# Substitutions in a minibinder against a PTS EIIB type-4 domain

The target is a PTS EIIB type-4 domain-containing protein.

Target sequence: MIKLVRLDERLIHGQVAIKWSRQLGINRIVVVNTEASKDIVIQKSLLMASPPNVKVAIKDIESSIKLLNDSRIDSVDVLVIVSEINDLLRITREVKGIQKINIGNYGRIAEKQSDLQRKSYARNLYLYDSEKAMLKEVVETNVPVFYQTIPDDPSVKLSELLKIGEKND

Starting binder sequence: GLSEDEIAEKMVERFNAERDESFLIRVYKLLQKTEGLSFEEAARKLQEFLRKEGFKDVTAEEARAFLKHLRERLKQ

Nothing here comes from measurement: all structures and outcomes are computed predictions.

## p.His69Trp/p.Leu74Lys

In the starting design, which is the initial reference, binder His69 rests against target Pro52, and binder Leu74 against target Lys44 and Met48. Does p.His69Trp/p.Leu74Lys make the binder less effective?

Yes, it is predicted to be less effective. The variant has no reliably modelled pose, so contacts cannot explain the result.

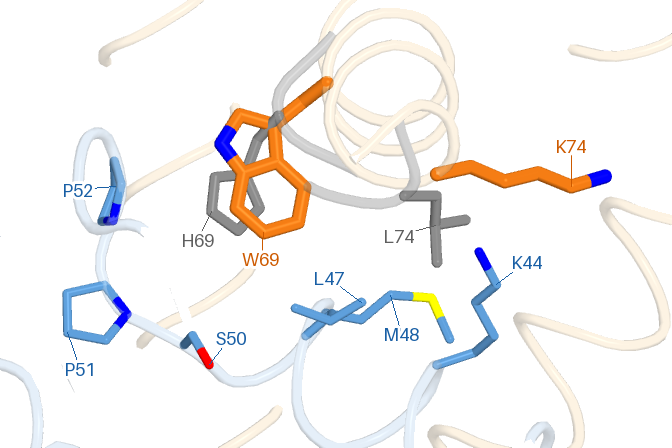
The p.His69Trp/p.Leu74Lys sites near target Lys44, Met48 and Pro52, with old side chains gray, new ones orange and target residues blue. In every panel, a dashed line is a polar contact in that particular model; some don't hold up in repeat predictions, and the text doesn't count them.

## p.Glu9Trp/p.Arg73Glu

Binder Glu9 touches target Ile18 and Pro52 and forms a salt bridge with Arg22. Binder Arg73 hydrogen-bonds to target Ser50 and the backbone of Leu47 and Val54. Where does p.Glu9Trp/p.Arg73Glu land relative to the reference?

It is predicted to land below it. Its pose is uncertain, but glutamate cannot donate hydrogen bonds to backbone carbonyls as arginine does, and tryptophan cannot form a salt bridge. Either loss could matter.

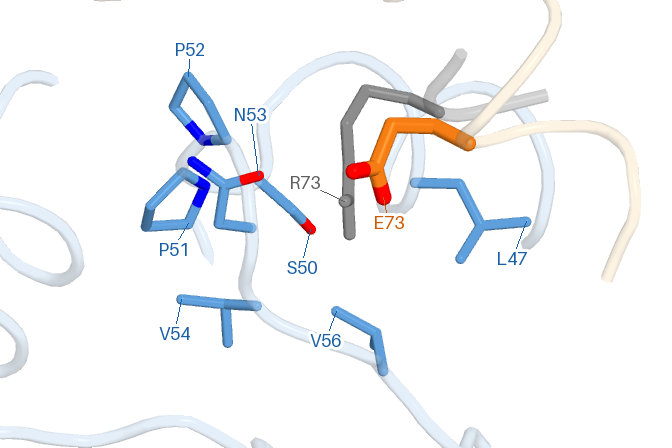
The p.Arg73Glu site with target Leu47, Ser50 and Val54.

## p.Leu74Lys/p.Gln76Met

Binder Leu74 contacts target Lys44 and Met48, while the binder's terminal Gln76 touches target Leu47 and Val56, hydrogen-bonding to the latter's backbone. Does p.Leu74Lys/p.Gln76Met raise, lower or preserve binding?

It lowers predicted binding, and no dependable pose emerges. A lysine at binder position 74 may be repelled by target Lys44, though its effect is not isolated.

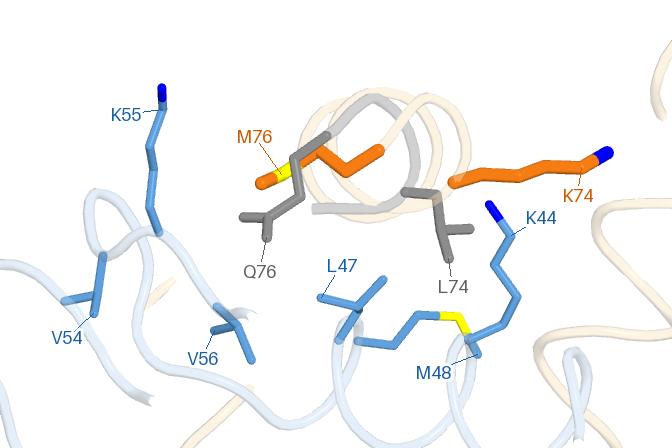
The p.Leu74Lys/p.Gln76Met sites with target Lys44, Leu47, Met48 and Val56.

## p.Val27Ala/p.Arg73Trp

Binder Val27, in helix 2, touches target Met48, and binder Arg73, in helix 4, hydrogen-bonds to the target backbone. If the binder carried p.Val27Ala/p.Arg73Trp, would binding get stronger?

No, it is expected to weaken instead. The binder cannot be placed with confidence. Alanine plausibly covers less of target Met48, and tryptophan is unlikely to reproduce arginine's hydrogen bonding.

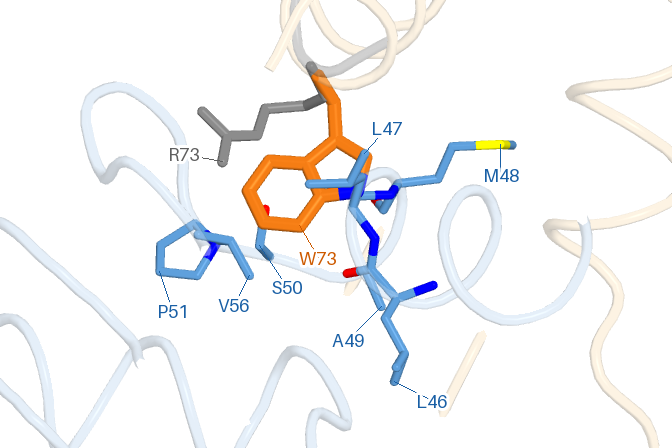
The p.Arg73Trp site, with the variant laid onto the reference pose, near target Leu47, Ser50 and Pro51.

## p.Asp5Glu/p.Glu21Leu

Binder Asp5 hydrogen-bonds to target Asn53, while binder Glu21 only grazes target Arg10. Could you say whether p.Asp5Glu/p.Glu21Leu is a favourable change?

Yes, it is predicted to be favourable, and this variant becomes the reference. Binder Glu5 now touches target Pro52, and binder Leu21 settles against target Ile42 and Leu46. Matching a nonpolar side chain to this nonpolar helix surface is a likely benefit, although the substitution at position 5 may contribute.

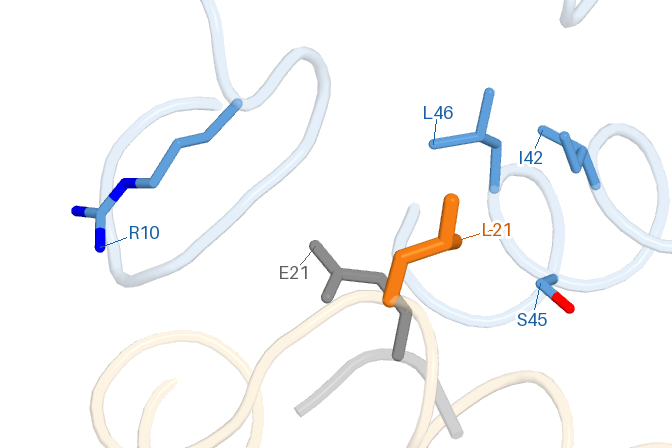
The p.Glu21Leu site with target Arg10, Ile42, Ser45 and Leu46.

## p.Val12Trp/p.Tyr28Glu

Binder Val12 touches target Ile18 and Ala49, and binder Tyr28 lies across target Val41, Lys44 and Met48. Does p.Val12Trp/p.Tyr28Glu render the binder less effective?

Yes, it is modelled as less effective. Both positions keep their partners, with the tryptophan adding a hydrogen bond to the target Met48 backbone and the glutamate a salt bridge to target Lys44. These gains may not repay placing a charge on a largely nonpolar patch, or losing contacts with target His13 and Gln15.

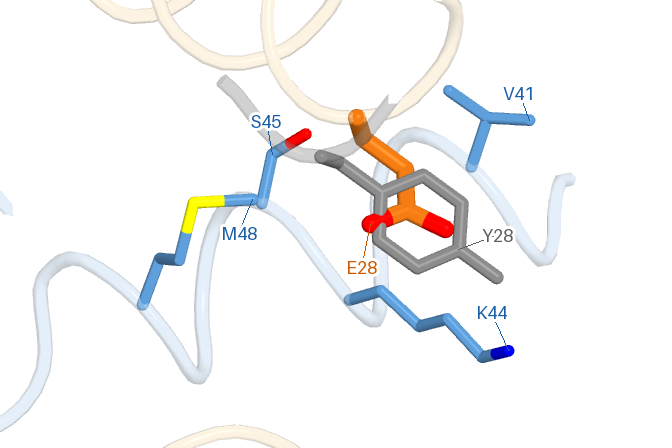
The p.Tyr28Glu site with target Val41, Lys44 and Met48.

## p.Asn16Gln/p.Leu24Phe

Binder Asn16 touches target His13 and Gly14 and hydrogen-bonds to the backbone of Gly14 and Ala49. Binder Leu24 touches only target Ser45. Where does p.Asn16Gln/p.Leu24Phe stand against the reference?

It stands above it in the predictions, and both substitutions carry forward. Binder Gln16 keeps those hydrogen bonds while shifting to target Gln15 and Ile18. Binder Phe24 spans target Ser45, Met48 and Ala49, suggesting that the ring fills this space better, though neither substitution is tested alone.

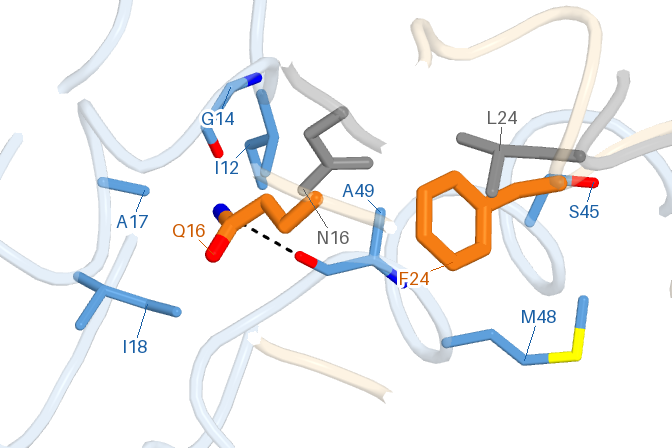
The p.Asn16Gln/p.Leu24Phe sites with target Gly14, Ile18, Ser45, Met48 and Ala49.

## p.Leu21Thr/p.Arg73Gln

Binder Leu21 now rests on target Ser45 and Leu46, and binder Arg73 hydrogen-bonds to the target backbone at Leu47, Pro51, Pro52 and Val54. Is binding raised, lowered or preserved by p.Leu21Thr/p.Arg73Gln?

Predicted binding is lowered greatly. Binder Thr21 merely brushes target Ser45, and binder Gln73 holds only target Leu47. Both replacements seem too short to do the work of their predecessors.

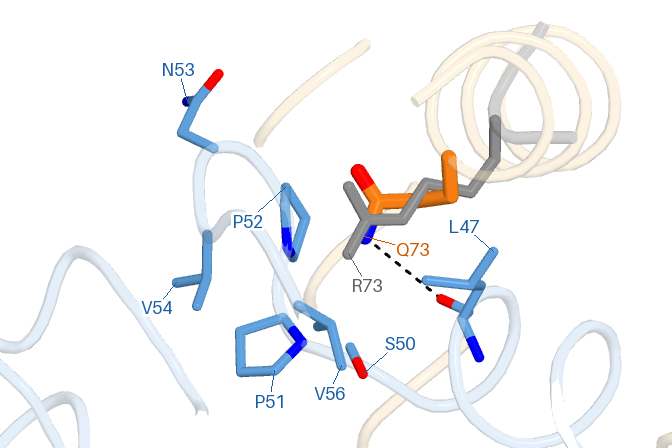
The p.Arg73Gln site with target Leu47, Pro51, Pro52 and Val54.

## p.Arg19Lys/p.Leu21Thr

Binder Arg19, in a loop, scarcely reaches target Gly14, whereas binder Leu21 sits against target Ser45 and Leu46. Would p.Arg19Lys/p.Leu21Thr strengthen binding?

No, binding is predicted to weaken sharply. Neither new residue keeps a steady hold on the target. Since the loop substitution conserves charge at a marginal contact, losing the leucine is the likelier cause.

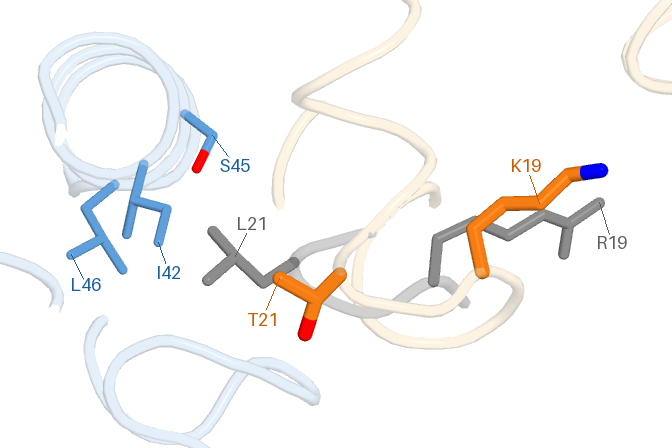
The p.Arg19Lys/p.Leu21Thr sites with target Ile42, Ser45 and Leu46.

## p.Glu9Phe/p.Gln16Leu

In this reference, binder Glu9 touches only target Pro52. Binder Gln16 contacts target Gln15 and Ile18 and hydrogen-bonds to the backbone of Gly14 and Ala49. Would you call p.Glu9Phe/p.Gln16Leu favourable?

It is predicted to be about neutral, so the reference stays. Binder Phe9 spreads over target Ile18, Arg22, Pro51 and Pro52. Binder Leu16 touches target Ile12 and keeps the main-chain bond to Gly14, but loses the bond to Ala49. Added packing may offset that loss.

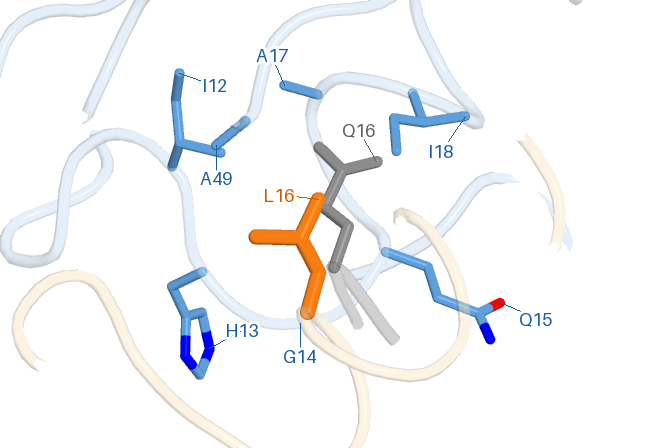
The p.Gln16Leu site with target Ile12, Gly14 and Ala49.

## p.Phe24His/p.Leu74His

Binder Phe24 covers target Ser45, Met48 and Ala49, and binder Leu74 leans on target Lys44 and Met48. Does p.Phe24His/p.Leu74His leave the binder less effective?

Yes, its computed binding is weaker. Binder His24 no longer reaches target Met48, and binder His74 loses packing against target Lys44 while keeping a backbone hydrogen bond to it. Histidine may be too polar for one or both sites.

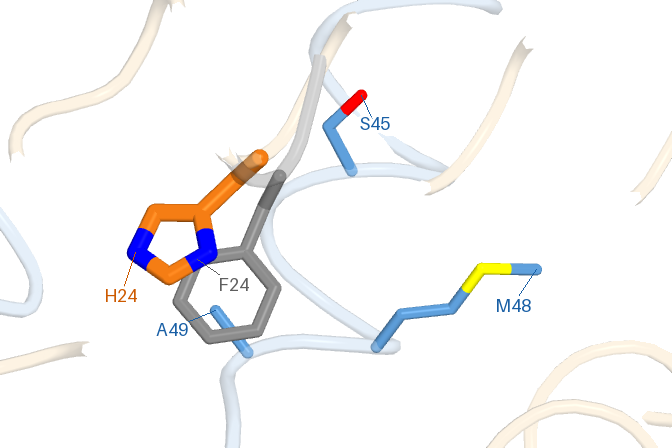
The p.Phe24His site with target Ser45, Met48 and Ala49.

## p.Phe24Tyr/p.Tyr28Arg

Binder Phe24 and Tyr28 together cover a target helix from Val41 to Ala49, both touching target Met48. Where does p.Phe24Tyr/p.Tyr28Arg land relative to the reference?

It is predicted to land far below, with no trustworthy pose. The added hydroxyl may be poorly accommodated, or the arginine may repel target Lys44, but there are no contacts to confirm either idea.

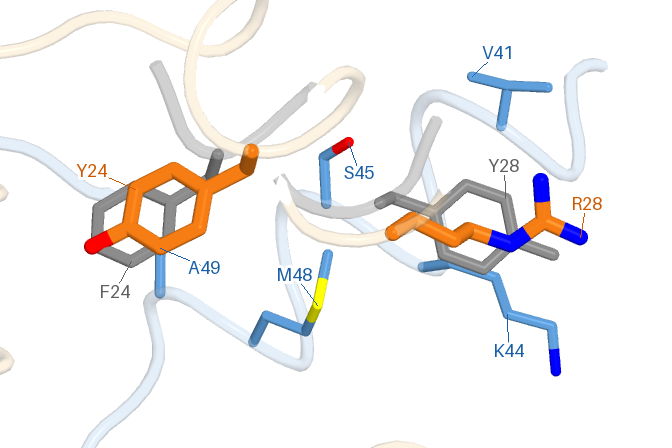
The p.Phe24Tyr/p.Tyr28Arg sites with target Val41, Lys44, Met48 and Ala49.

## p.Asp20Leu/p.Phe24Tyr

Binder Asp20, in a loop, makes only glancing contact with target Arg10, while binder Phe24 lies on target Ser45, Met48 and Ala49. Does p.Asp20Leu/p.Phe24Tyr raise, lower or preserve binding?

It lowers predicted binding by a wide margin. Binder Leu20 reaches target His13 and binder Tyr24 keeps the ring's partners, but binder Gln16 loses its hold on target Gly14, Ile18 and Ala49. Either substitution could be disturbing this neighbouring anchor.

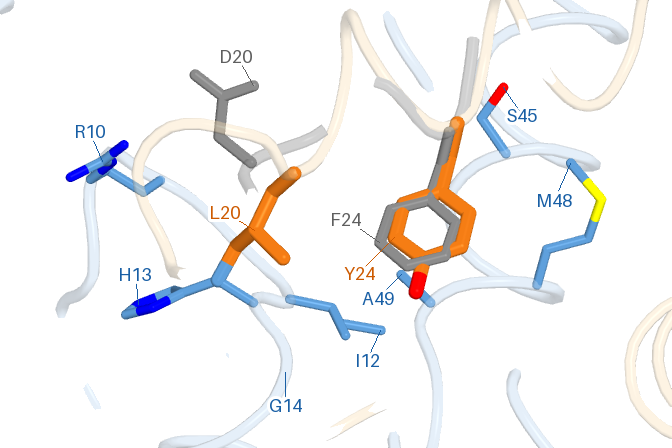
The p.Asp20Leu/p.Phe24Tyr sites with target Arg10, His13, Ser45, Met48 and Ala49.

## p.Glu9Tyr/p.Leu74Met

Binder Glu9 contacts target Pro52, and binder Leu74 contacts target Lys44 and Met48. With p.Glu9Tyr/p.Leu74Met, would binding get stronger?

No, it is expected to become much weaker. Binder Tyr9 touches target Ile18, Arg22, Pro51 and Pro52 and hydrogen-bonds to Arg22, while binder Met74 keeps leucine's partners. Binder Arg73 loses its bond to target Pro51, but the contacts do not readily explain so large a drop.

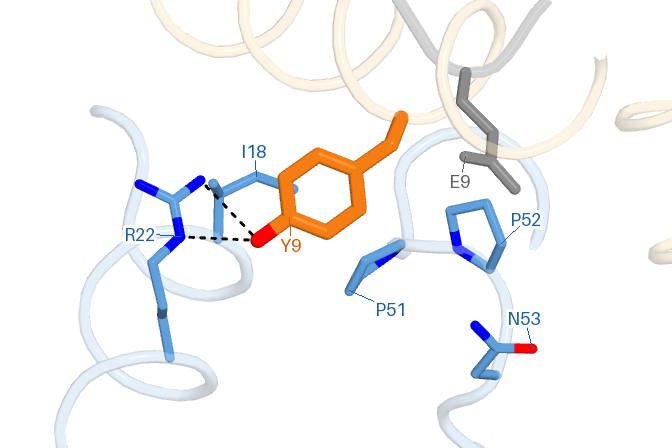
The p.Glu9Tyr site with target Ile18, Arg22, Pro51 and Pro52.

## p.Ala17Asp/p.Phe24Gln

Binder Ala17 touches target Gln15, and binder Phe24 rests on target Ser45, Met48 and Ala49. Could you say whether p.Ala17Asp/p.Phe24Gln is favourable?

No, it is predicted to be strongly unfavourable. Both positions trade packing for hydrogen bonds involving backbone atoms, binder Asp17 with target Arg10 and binder Gln24 with target Ile12. These bonds probably cannot replace the nonpolar coverage lost with the ring.

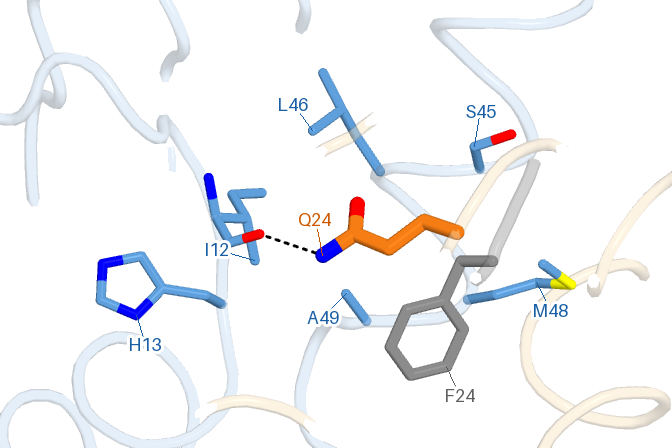
The p.Phe24Gln site with target Ile12, Ser45, Met48 and Ala49.

## p.Gln16Leu/p.Arg73Tyr

Binder Gln16 hydrogen-bonds to the target backbone at Gly14 and Ala49, as binder Arg73 does at target Leu47, Pro51, Pro52 and Val54. Does p.Gln16Leu/p.Arg73Tyr make the binder less effective?

Yes, it is predicted to be far less effective. Binder Leu16 touches target Gly14, Ile18 and Ala49 but bonds only to Gly14, and binder Tyr73 simply rests on target Leu47. Because the same leucine appears in a neutral variant, losing arginine's hydrogen bonds is the stronger suspect.

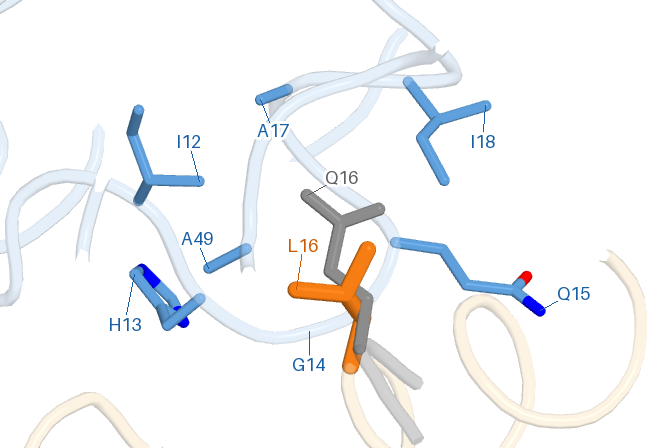
The p.Gln16Leu site with target Gly14, Ile18 and Ala49.

## p.Glu9His/p.Gln16Asn

Binder Glu9 touches target Pro52, while binder Gln16 contacts target Gln15 and Ile18 and bonds to Gly14 and Ala49. Where does p.Glu9His/p.Gln16Asn land relative to the reference?

It is predicted to land far above, and becomes the reference. Binder His9 still touches target Pro52. The restored binder Asn16 keeps glutamine's hydrogen bonds and adds others to the target backbone at Gly14 and Gln15. The shorter amide may fit this loop better, though its share cannot be separated from histidine's.

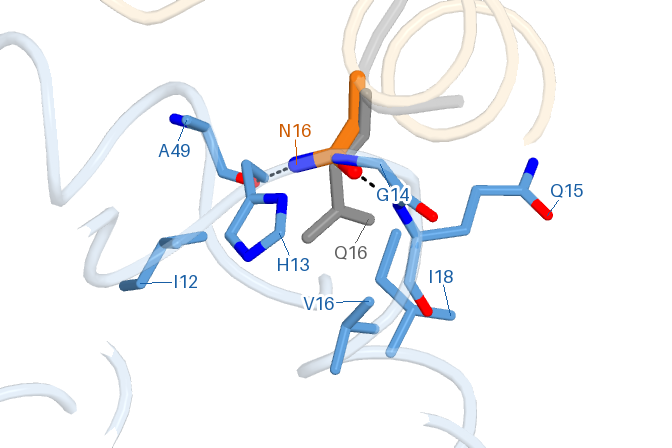
The p.Gln16Asn site with target Gly14, Gln15, Ile18 and Ala49.

## p.Asp5Glu/p.Glu9His/p.Glu21Leu/p.Leu24Phe

The best design overall carries these four substitutions, with position 16 back at asparagine, and is predicted to bind far better than the start.

Its sequence: GLSEEEIAHKMVERFNAERDLSFFIRVYKLLQKTEGLSFEEAARKLQEFLRKEGFKDVTAEEARAFLKHLRERLKQ

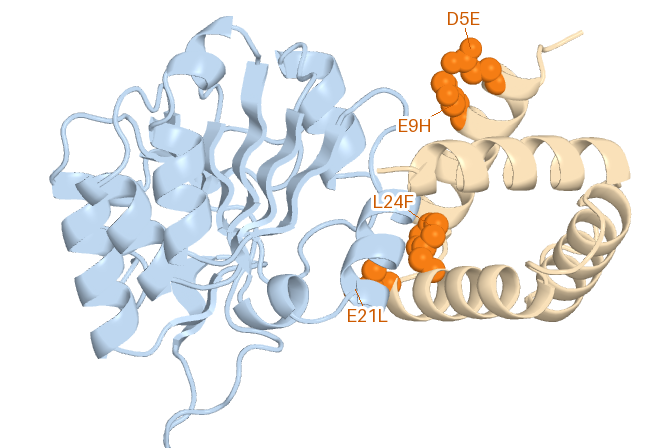
The whole final complex, with the target pale blue, the binder pale orange and side chains that differ from the start as orange spheres.

## What this target wants from a binder

The predictions favour nonpolar and aromatic side chains along the target helix from Val41 to Ala49. Binder Leu21 covers target Ser45 and Leu46, while binder Phe24, Val27, Tyr28, Leu70 and Leu74 surround target Met48.

They also favour hydrogen bonds to the target backbone beside this patch. A short amide, binder Asn16, links target Gly14, Gln15 and Ala49, and a long donor, binder Arg73, reaches target Leu47, Pro51 and Val54. The best design also has histidine at binder position 9, against target Pro52, and glutamate at position 5, though their individual value is less clear.

Since all substitutions come in pairs, single-position lessons are inferences. On the binder, the predictions argue against replacing Arg73 or Leu74, and against threonine at 21, polar groups at 24 (even tyrosine's hydroxyl) and charge at 28. An extra salt bridge or broader contact does not by itself ensure better predicted binding.